# Reshaping a nanobody against a KTSC domain

Our target is a KTSC domain-containing protein from Thiotrichales.

Target sequence: MQYYQNLSGKSGVSTYAVSDDAILVEFRSGATYLYTEAQVGKANFSAMQALAKQGKGLSSFIARQVRKTFMKKFV

Starting nanobody, numbered sequentially rather than by an antibody scheme: QVQLQESGGGLVQPGGSLRLSCAASGTLASIKLIGWYRQAPGKERELVASILRNGLTQYAESVEGRFTISRDNVKNTLYLQMNSLKPEDTAMYYCRDIIGNSWGQGTQVTVSS

Structure prediction before any mutation:
């Protein structure tokens, strides 16, 4: 896991990890979600990788473009 | 770098059970996210279940309630307990270090009457 820079200062994202076809996102609440390219599509996945690395806009992108029905929360 | 080897596949009747094992060559406890994928003939590989280093799990909707992923960090082994098997569970099953992008060779599960 890498720390999310949180350049806005307002994001709930704490850490992330990326691979070729998956991104793992941990929020400051402790909630962890896996997003796969298969679930979100190629364009959305590429944007999420970029936003994670940039440190800004990831959580708002998820909320607007990646509906919660496409993500699986770890329990 | 981590080498993964699956075992425990076989032929089973509908409603039956199997337990798959995945032996890791390195320290399983160091793997952030490990899971099971499956690939049926003519289909793409799909994520079936995964488990975080801290023990939290997730499952595909098609297997939830029937399959259980677990791991034994002392034996360096990941498990998939598969209950109430259906013909649509027939596939080659693969173990994967999902973030590290290492795959096992696969073990065949066939559910047929």
């Amino acid at each position: 896991m890498q720390y999310y820079q949180n350049l806005s200062g307002k994001s709930g994202v704490s850490t992330y990890a990326v691979s070729d076809d998956a991104i793992l996102v941990e929020f400051r609440s402790g909630a962890t979600y896996l997003y796969t390219e298969a679930q979100v599509g190629k364009a959305n996945f590429s944007a999420m990788q970029a936003l994670a690395k940039q440190g800004k806009g990831l959580s708002s992108f998820i909320a607007r473009q990646v509906r919660k029905t496409f993500m699986k929360k770890f329990v | 770098q981590v080498q993964l080897q699956e075992s425990g596949g076989g032929l089973v009747q509908p409603g039956g059970s199997l337990r798959l094992s995945c032996a890791a060559s390195g320290t399983l406890a160091s793997i952030k996210l490990i899971g099971w994928y499956r690939q049926a003939p003519g289909k793409e590989r799909e994520l079936v279940a995964s488990i975080l280093r801290n023990g939290l799990t997730q499952y595909a909707e098609s297997v939830e309630g029937r399959f259980t992923i677990s791991r034994d960090n002392v034996k360096n082994t990941l498990y998939l307990q598969m209950n109430s098997l259906k013909p649509e569970d027939t596939a080659m099953y693969y173990c994967r270090d999902i973030i590290g992008n290492s795959w096992g060779q696969g073990t065949q599960v066939t559910v047929s009457s």

Every structure, gain and loss here is a computed estimate, not a measurement.

## L to K at position 52, Y to E at position 59, I to V at position 99

In the binder's CDR2, L52 rests against target L24, T32 and F74, while Y59 grazes target K72. In CDR3, I99 meets target A17. With these substitutions, predicted binding appears greatly diminished. No reliable pose emerges; placing a charge against greasy residues may be costly.

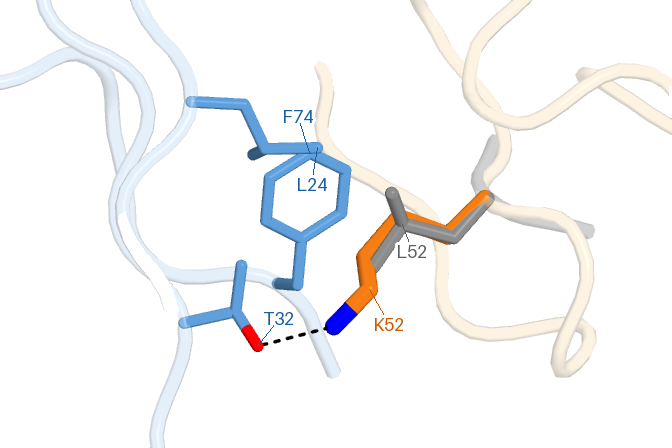
L to K at position 52 beside target L24, T32 and F74, with old side chains gray, new ones orange and target residues blue. Only one of the repeated predictions is pictured each time, with dashes for its possible hydrogen bonds; the discussion ignores those that don't recur across predictions.

## L to T at position 56, Y to T at position 59, I to V at position 99

Alongside Y59 and I99, this candidate changes L56, which lies against target F74 and V75. Swap these in and we get a weaker predicted binder. T56 and V99 keep their partners, while T59 has no steady contact. Smaller side chains may bury less surface.

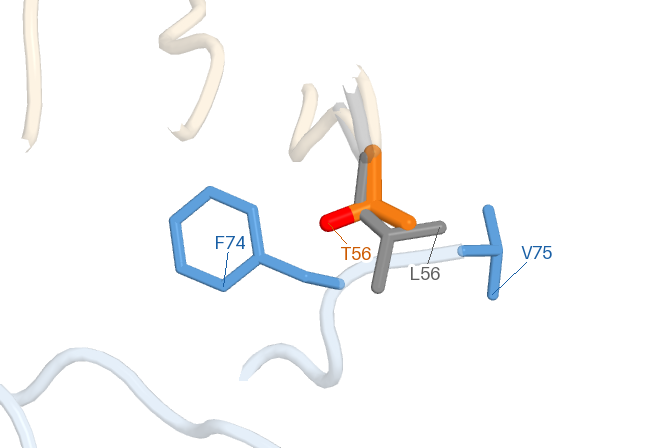
L to T at position 56, with target F74 and V75.

## S to M at position 50, Q to V at position 58, Y to D at position 59

In CDR2, S50 brushes target F74, Q58 contacts target L34, K72 and F74, and Y59 skims target K72. Our model suggests that this candidate severely hinders recognition. It cannot be placed confidently, though methionine might crowd the interface.

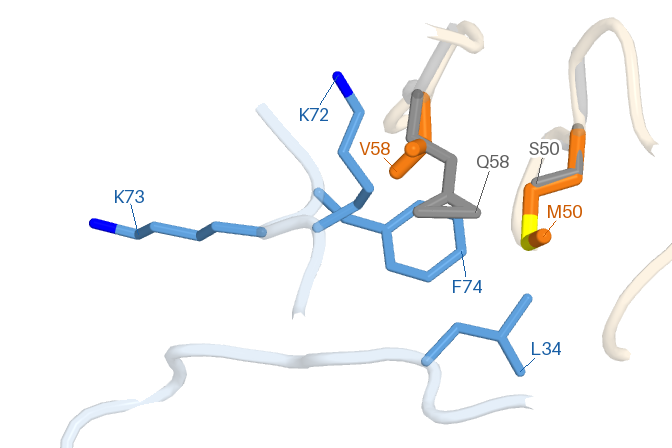
Substitutions at 58 and 50, laid onto the earlier pose, with target L34, K72 and F74.

## L to Y at position 33, I to N at position 98

L33, in CDR1, sits against target L34 and F74; I98, in CDR3, grazes target S19 and A22. With both replaced, predicted binding falls sharply. The pose is uncertain, but tyrosine may fit poorly in leucine's space.

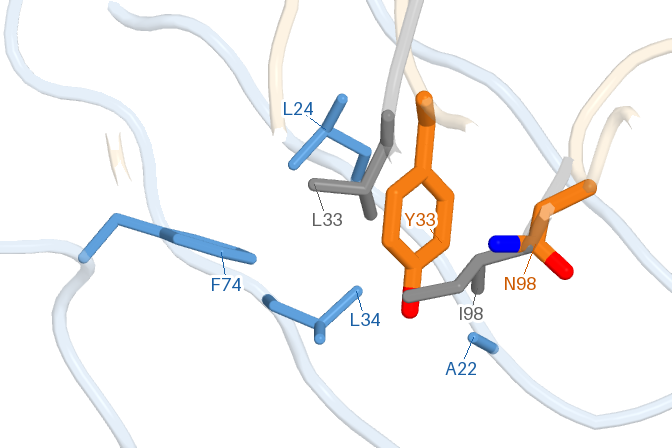
Substitutions at 33 and 98, with target A22, L34 and F74.

## L to V at position 56, Y to L at position 59

Again, L56 covers target F74 and V75, and Y59 brushes target K72. Make these swaps and the binder ends up weaker in prediction, with no dependable pose. Both replacements are nonpolar, so shape may matter as well as greasiness.

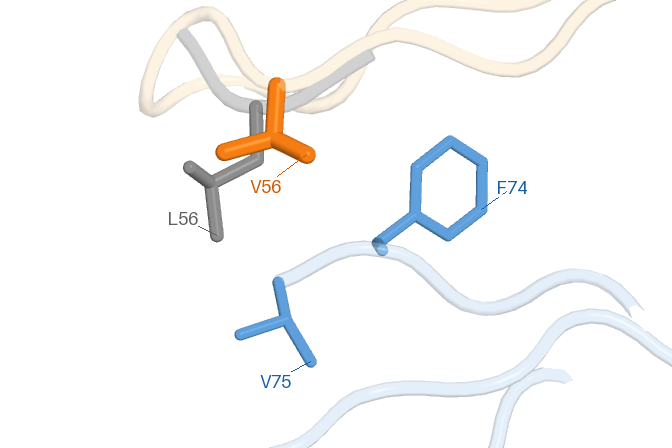
L to V at position 56, with target F74 and V75.

## K to L at position 32, Q to A at position 58, Y to W at position 59

K32, in CDR1, touches target M1. Q58 spans target L34, K72 and F74, with Y59 at the fringe. Our model suggests that this candidate enhances recognition, and it becomes the running best.

L32 keeps target M1 and adds L24, A58 retains only target F74, and W59 reaches target V75. Extra nonpolar contact at both ends of the patch plausibly helps, although we cannot credit any one substitution. All three carry forward.

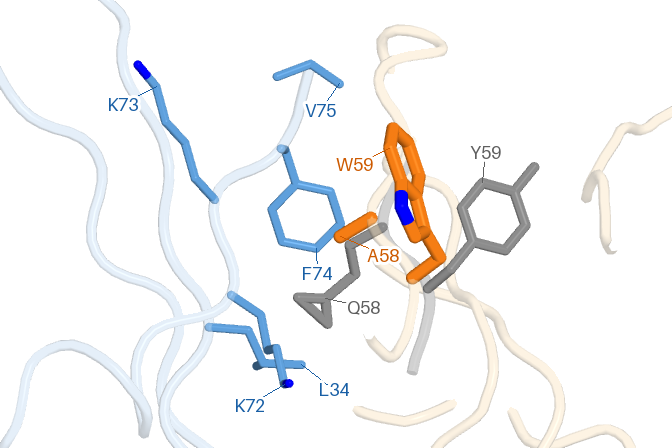
Substitutions at 58 and 59, with target K72, F74 and V75.

## L to F at position 32, L to G at position 33, L to Q at position 52

These leucines together cover target M1, L24, T32, L34 and F74. In the presence of their replacements, predicted binding appears diminished relative to the running best.

The pose shifts. F32 meets target L24 and T32, G33 hardly reaches target L34, and Q52 contacts target Y33 and hydrogen-bonds to the backbone of target L34. Framework residues find new partners, but binder L56 and T57 release the target's last two residues, perhaps the greater loss.

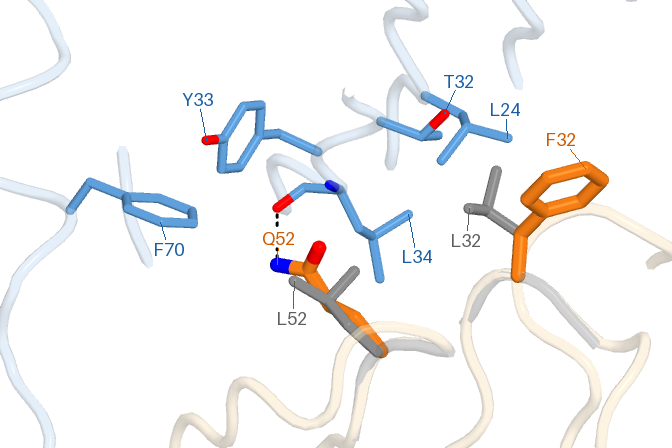
Substitutions at 52 and 32, with the old binder laid onto the new pose, beside target T32, Y33 and L34.

## L to Q at position 52, L to P at position 56, A to V at position 58

L52, L56 and A58 all touch target F74. Swap in these residues and the binder is predicted to be much weaker.

Q52 hydrogen-bonds to target T32, V58 reaches target L34, M71 and K72, and P56 makes only glancing contact. The backbone hydrogen bond from binder T57 moves from target V75 to F74, and binder L33 loses F74. The target's tail seems to slip out of register.

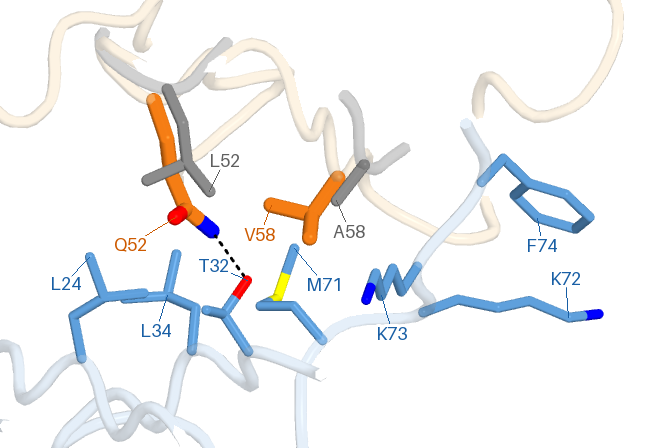
Substitutions at 58 and 52, with target T32, L34, M71 and K72.

## L to F at position 33, A to S at position 58, R to K at position 96

L33 and A58 share target F74, while R96, in CDR3, forms a salt bridge with target D21. Our model suggests that this candidate strongly hinders recognition, and offers no trustworthy pose. Lysine keeps the charge but may miss arginine's geometry; either other substitution could also be responsible.

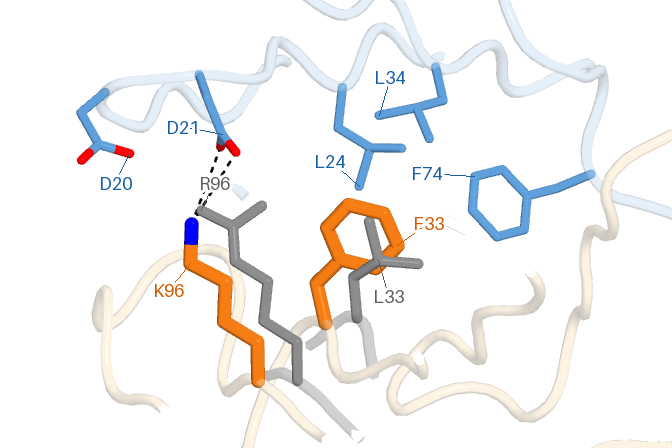
Substitutions at 33 and 96, with target D21, L34 and F74.

## L to E at position 32, L to W at position 33, S to P at position 50

L32 touches target M1 and L24, L33 meets target L34 and F74, and S50 skims F74. With these substitutions, predicted binding appears greatly diminished.

W33 spreads across target A17, V18, A22, I23, L24 and L34, P50 meets target L34, and binder R96 gains a salt bridge to target D20. However, E32 scarcely reaches target M1, and binder L52 loses target T32. The new contacts apparently cannot offset a disturbed fit.

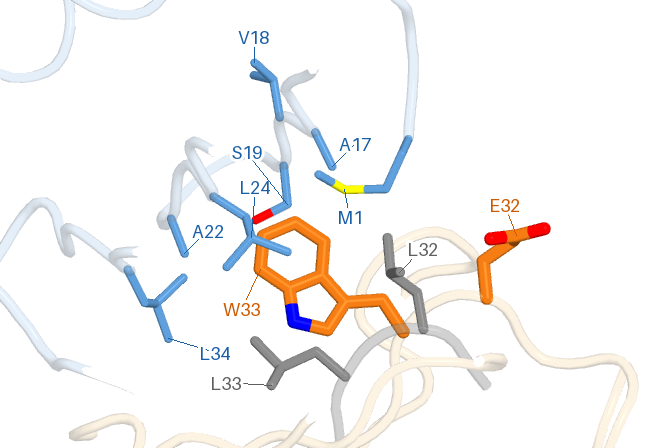
Substitutions at 33 and 32, with target M1, A22, L24 and L34.

## L to D at position 32, L to W at position 52, R to Y at position 96

Both leucines touch target L24, and R96 pairs with target D21. Put these substitutions in and we expect a far weaker binder. No convincing pose appears. Tyrosine cannot form the salt bridge, and aspartate probably suits the nonpolar patch poorly.

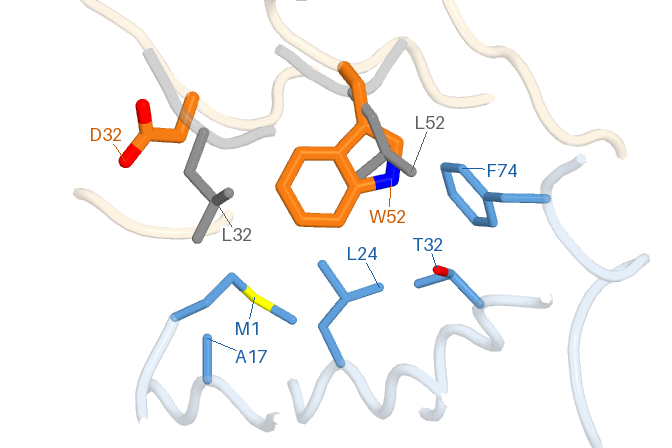
Substitutions at 52 and 32, with target M1, L24 and F74.

## L to V at position 32, L to Y at position 33, L to E at position 52

We return to the leucines lining target L24, L34 and F74. Our model suggests that replacing them this way badly hinders recognition. The placement is unresolved, but burying glutamate beside tyrosine's added bulk could be expensive.

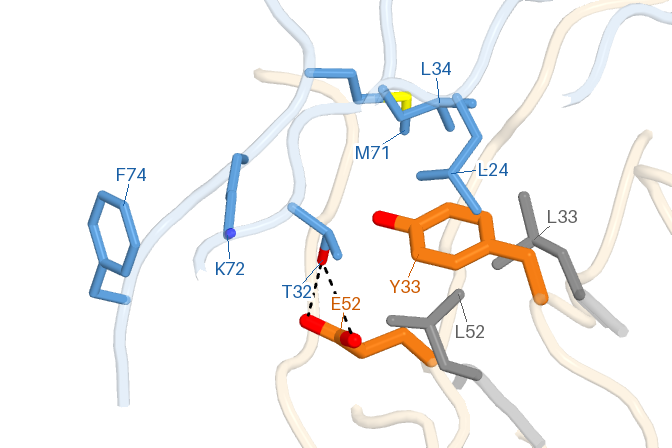
Substitutions at 33 and 52, with target L24, L34 and F74.

## L to F at position 32, L to N at position 52, I to L at position 98

L32 and L52 flank target L24, while I98 lies at the interface's edge. With this trio of substitutions, predicted binding drops steeply and no pose is credible. Asparagine may leave the nonpolar patch poorly covered.

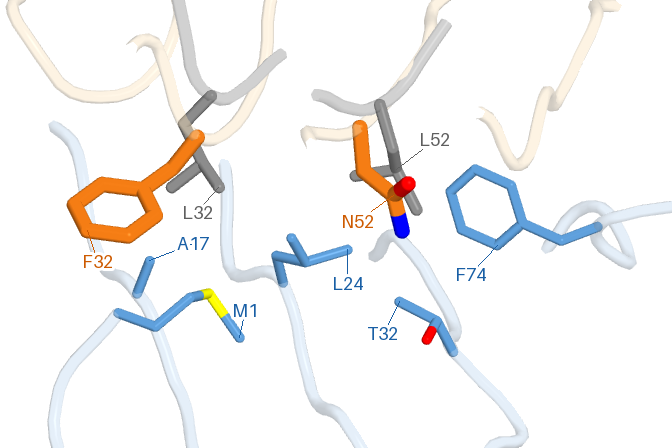
Substitutions at 52 and 32, with target L24, T32 and F74.

## L to F at position 32, S to G at position 50, L to V at position 56

L32 contacts target M1 and L24, S50 grazes target F74, and L56 covers target F74 and V75. Swap these and the modelled binder ends up much weaker. Yet each new residue keeps the same partners, so the contacts do not explain the loss.

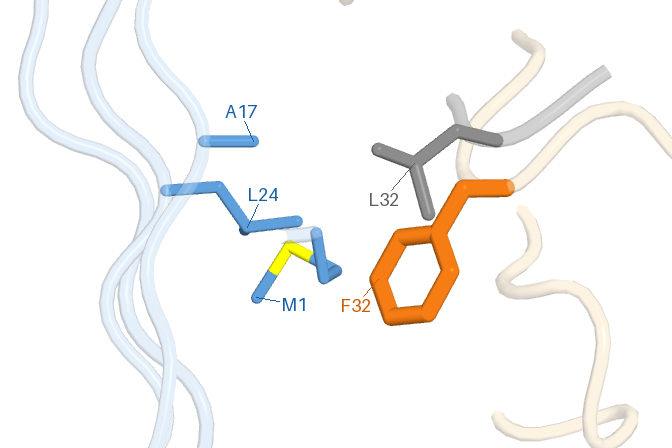
L to F at position 32, with target M1, A17 and L24.

## L to F at position 32, S to F at position 50, N to Y at position 101

Besides L32 and S50, this candidate changes N101, a CDR3 residue brushing target D20. Our model suggests that recognition suffers heavily. Without a reliable pose, we can only suspect crowding by the added rings.

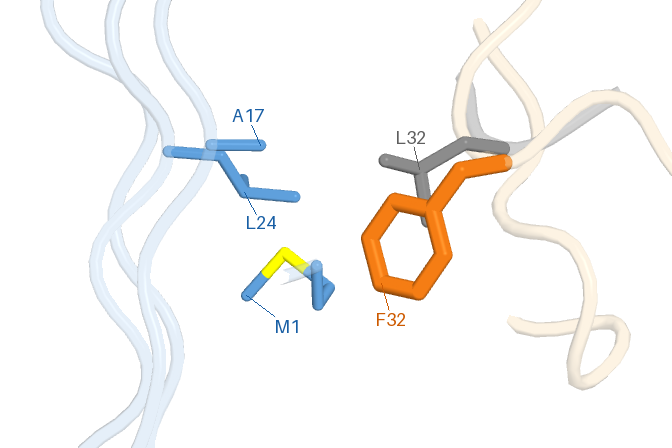
L to F at position 32, beside target M1, A17 and L24.

## L to I at position 28, I to M at position 99

L28, in CDR1, has no steady target contact, and I99 now only skims target V18 and S19. In the presence of both substitutions, predicted binding appears enhanced, and both are kept.

I28 still makes no lasting contact, whereas M99 settles against target A17, V18, S19, A22 and L24. Methionine's long, flexible side chain is the likelier contributor, although it is never tested alone.

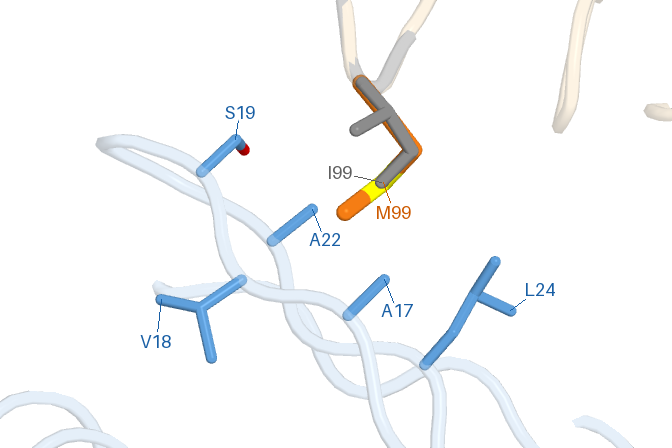
I to M at position 99, with target A17, V18, S19, A22 and L24.

## What this target wants

That candidate is the best overall, carrying I28, L32, A58, W59 and M99. It is predicted to bind far better than the start, with moderate confidence in its interface.

Final sequence: QVQLQESGGGLVQPGGSLRLSCAASGTIASILLIGWYRQAPGKERELVASILRNGLTAWAESVEGRFTISRDNVKNTLYLQMNSLKPEDTAMYYCRDIMGNSWGQGTQVTVSS

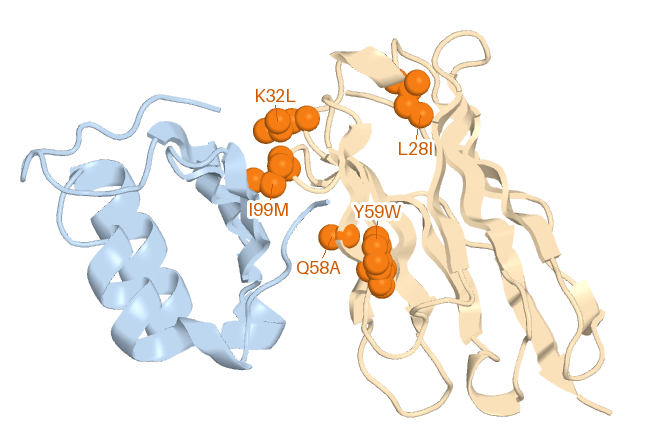
The final complex, with target pale blue, binder pale orange and side chains that differ from the start as orange spheres.

The predictions favor leucines at binder positions 32, 33 and 52, covering the nonpolar surface around target L24, L34 and F74. They favor holding the target's tail with L56, a small A58 and a broad W59, supported by backbone hydrogen bonds from binder T57 to target V75 and binder L47 to target K72. In CDR3, they favor arginine at 96 opposite target D21, and a flexible nonpolar side chain at 99.

They disfavor charged, polar or aromatic replacements for those leucines, shortening L56, replacing S50, and poses that dislodge the tail. Because substitutions always come in groups, these remain inferences about individual positions.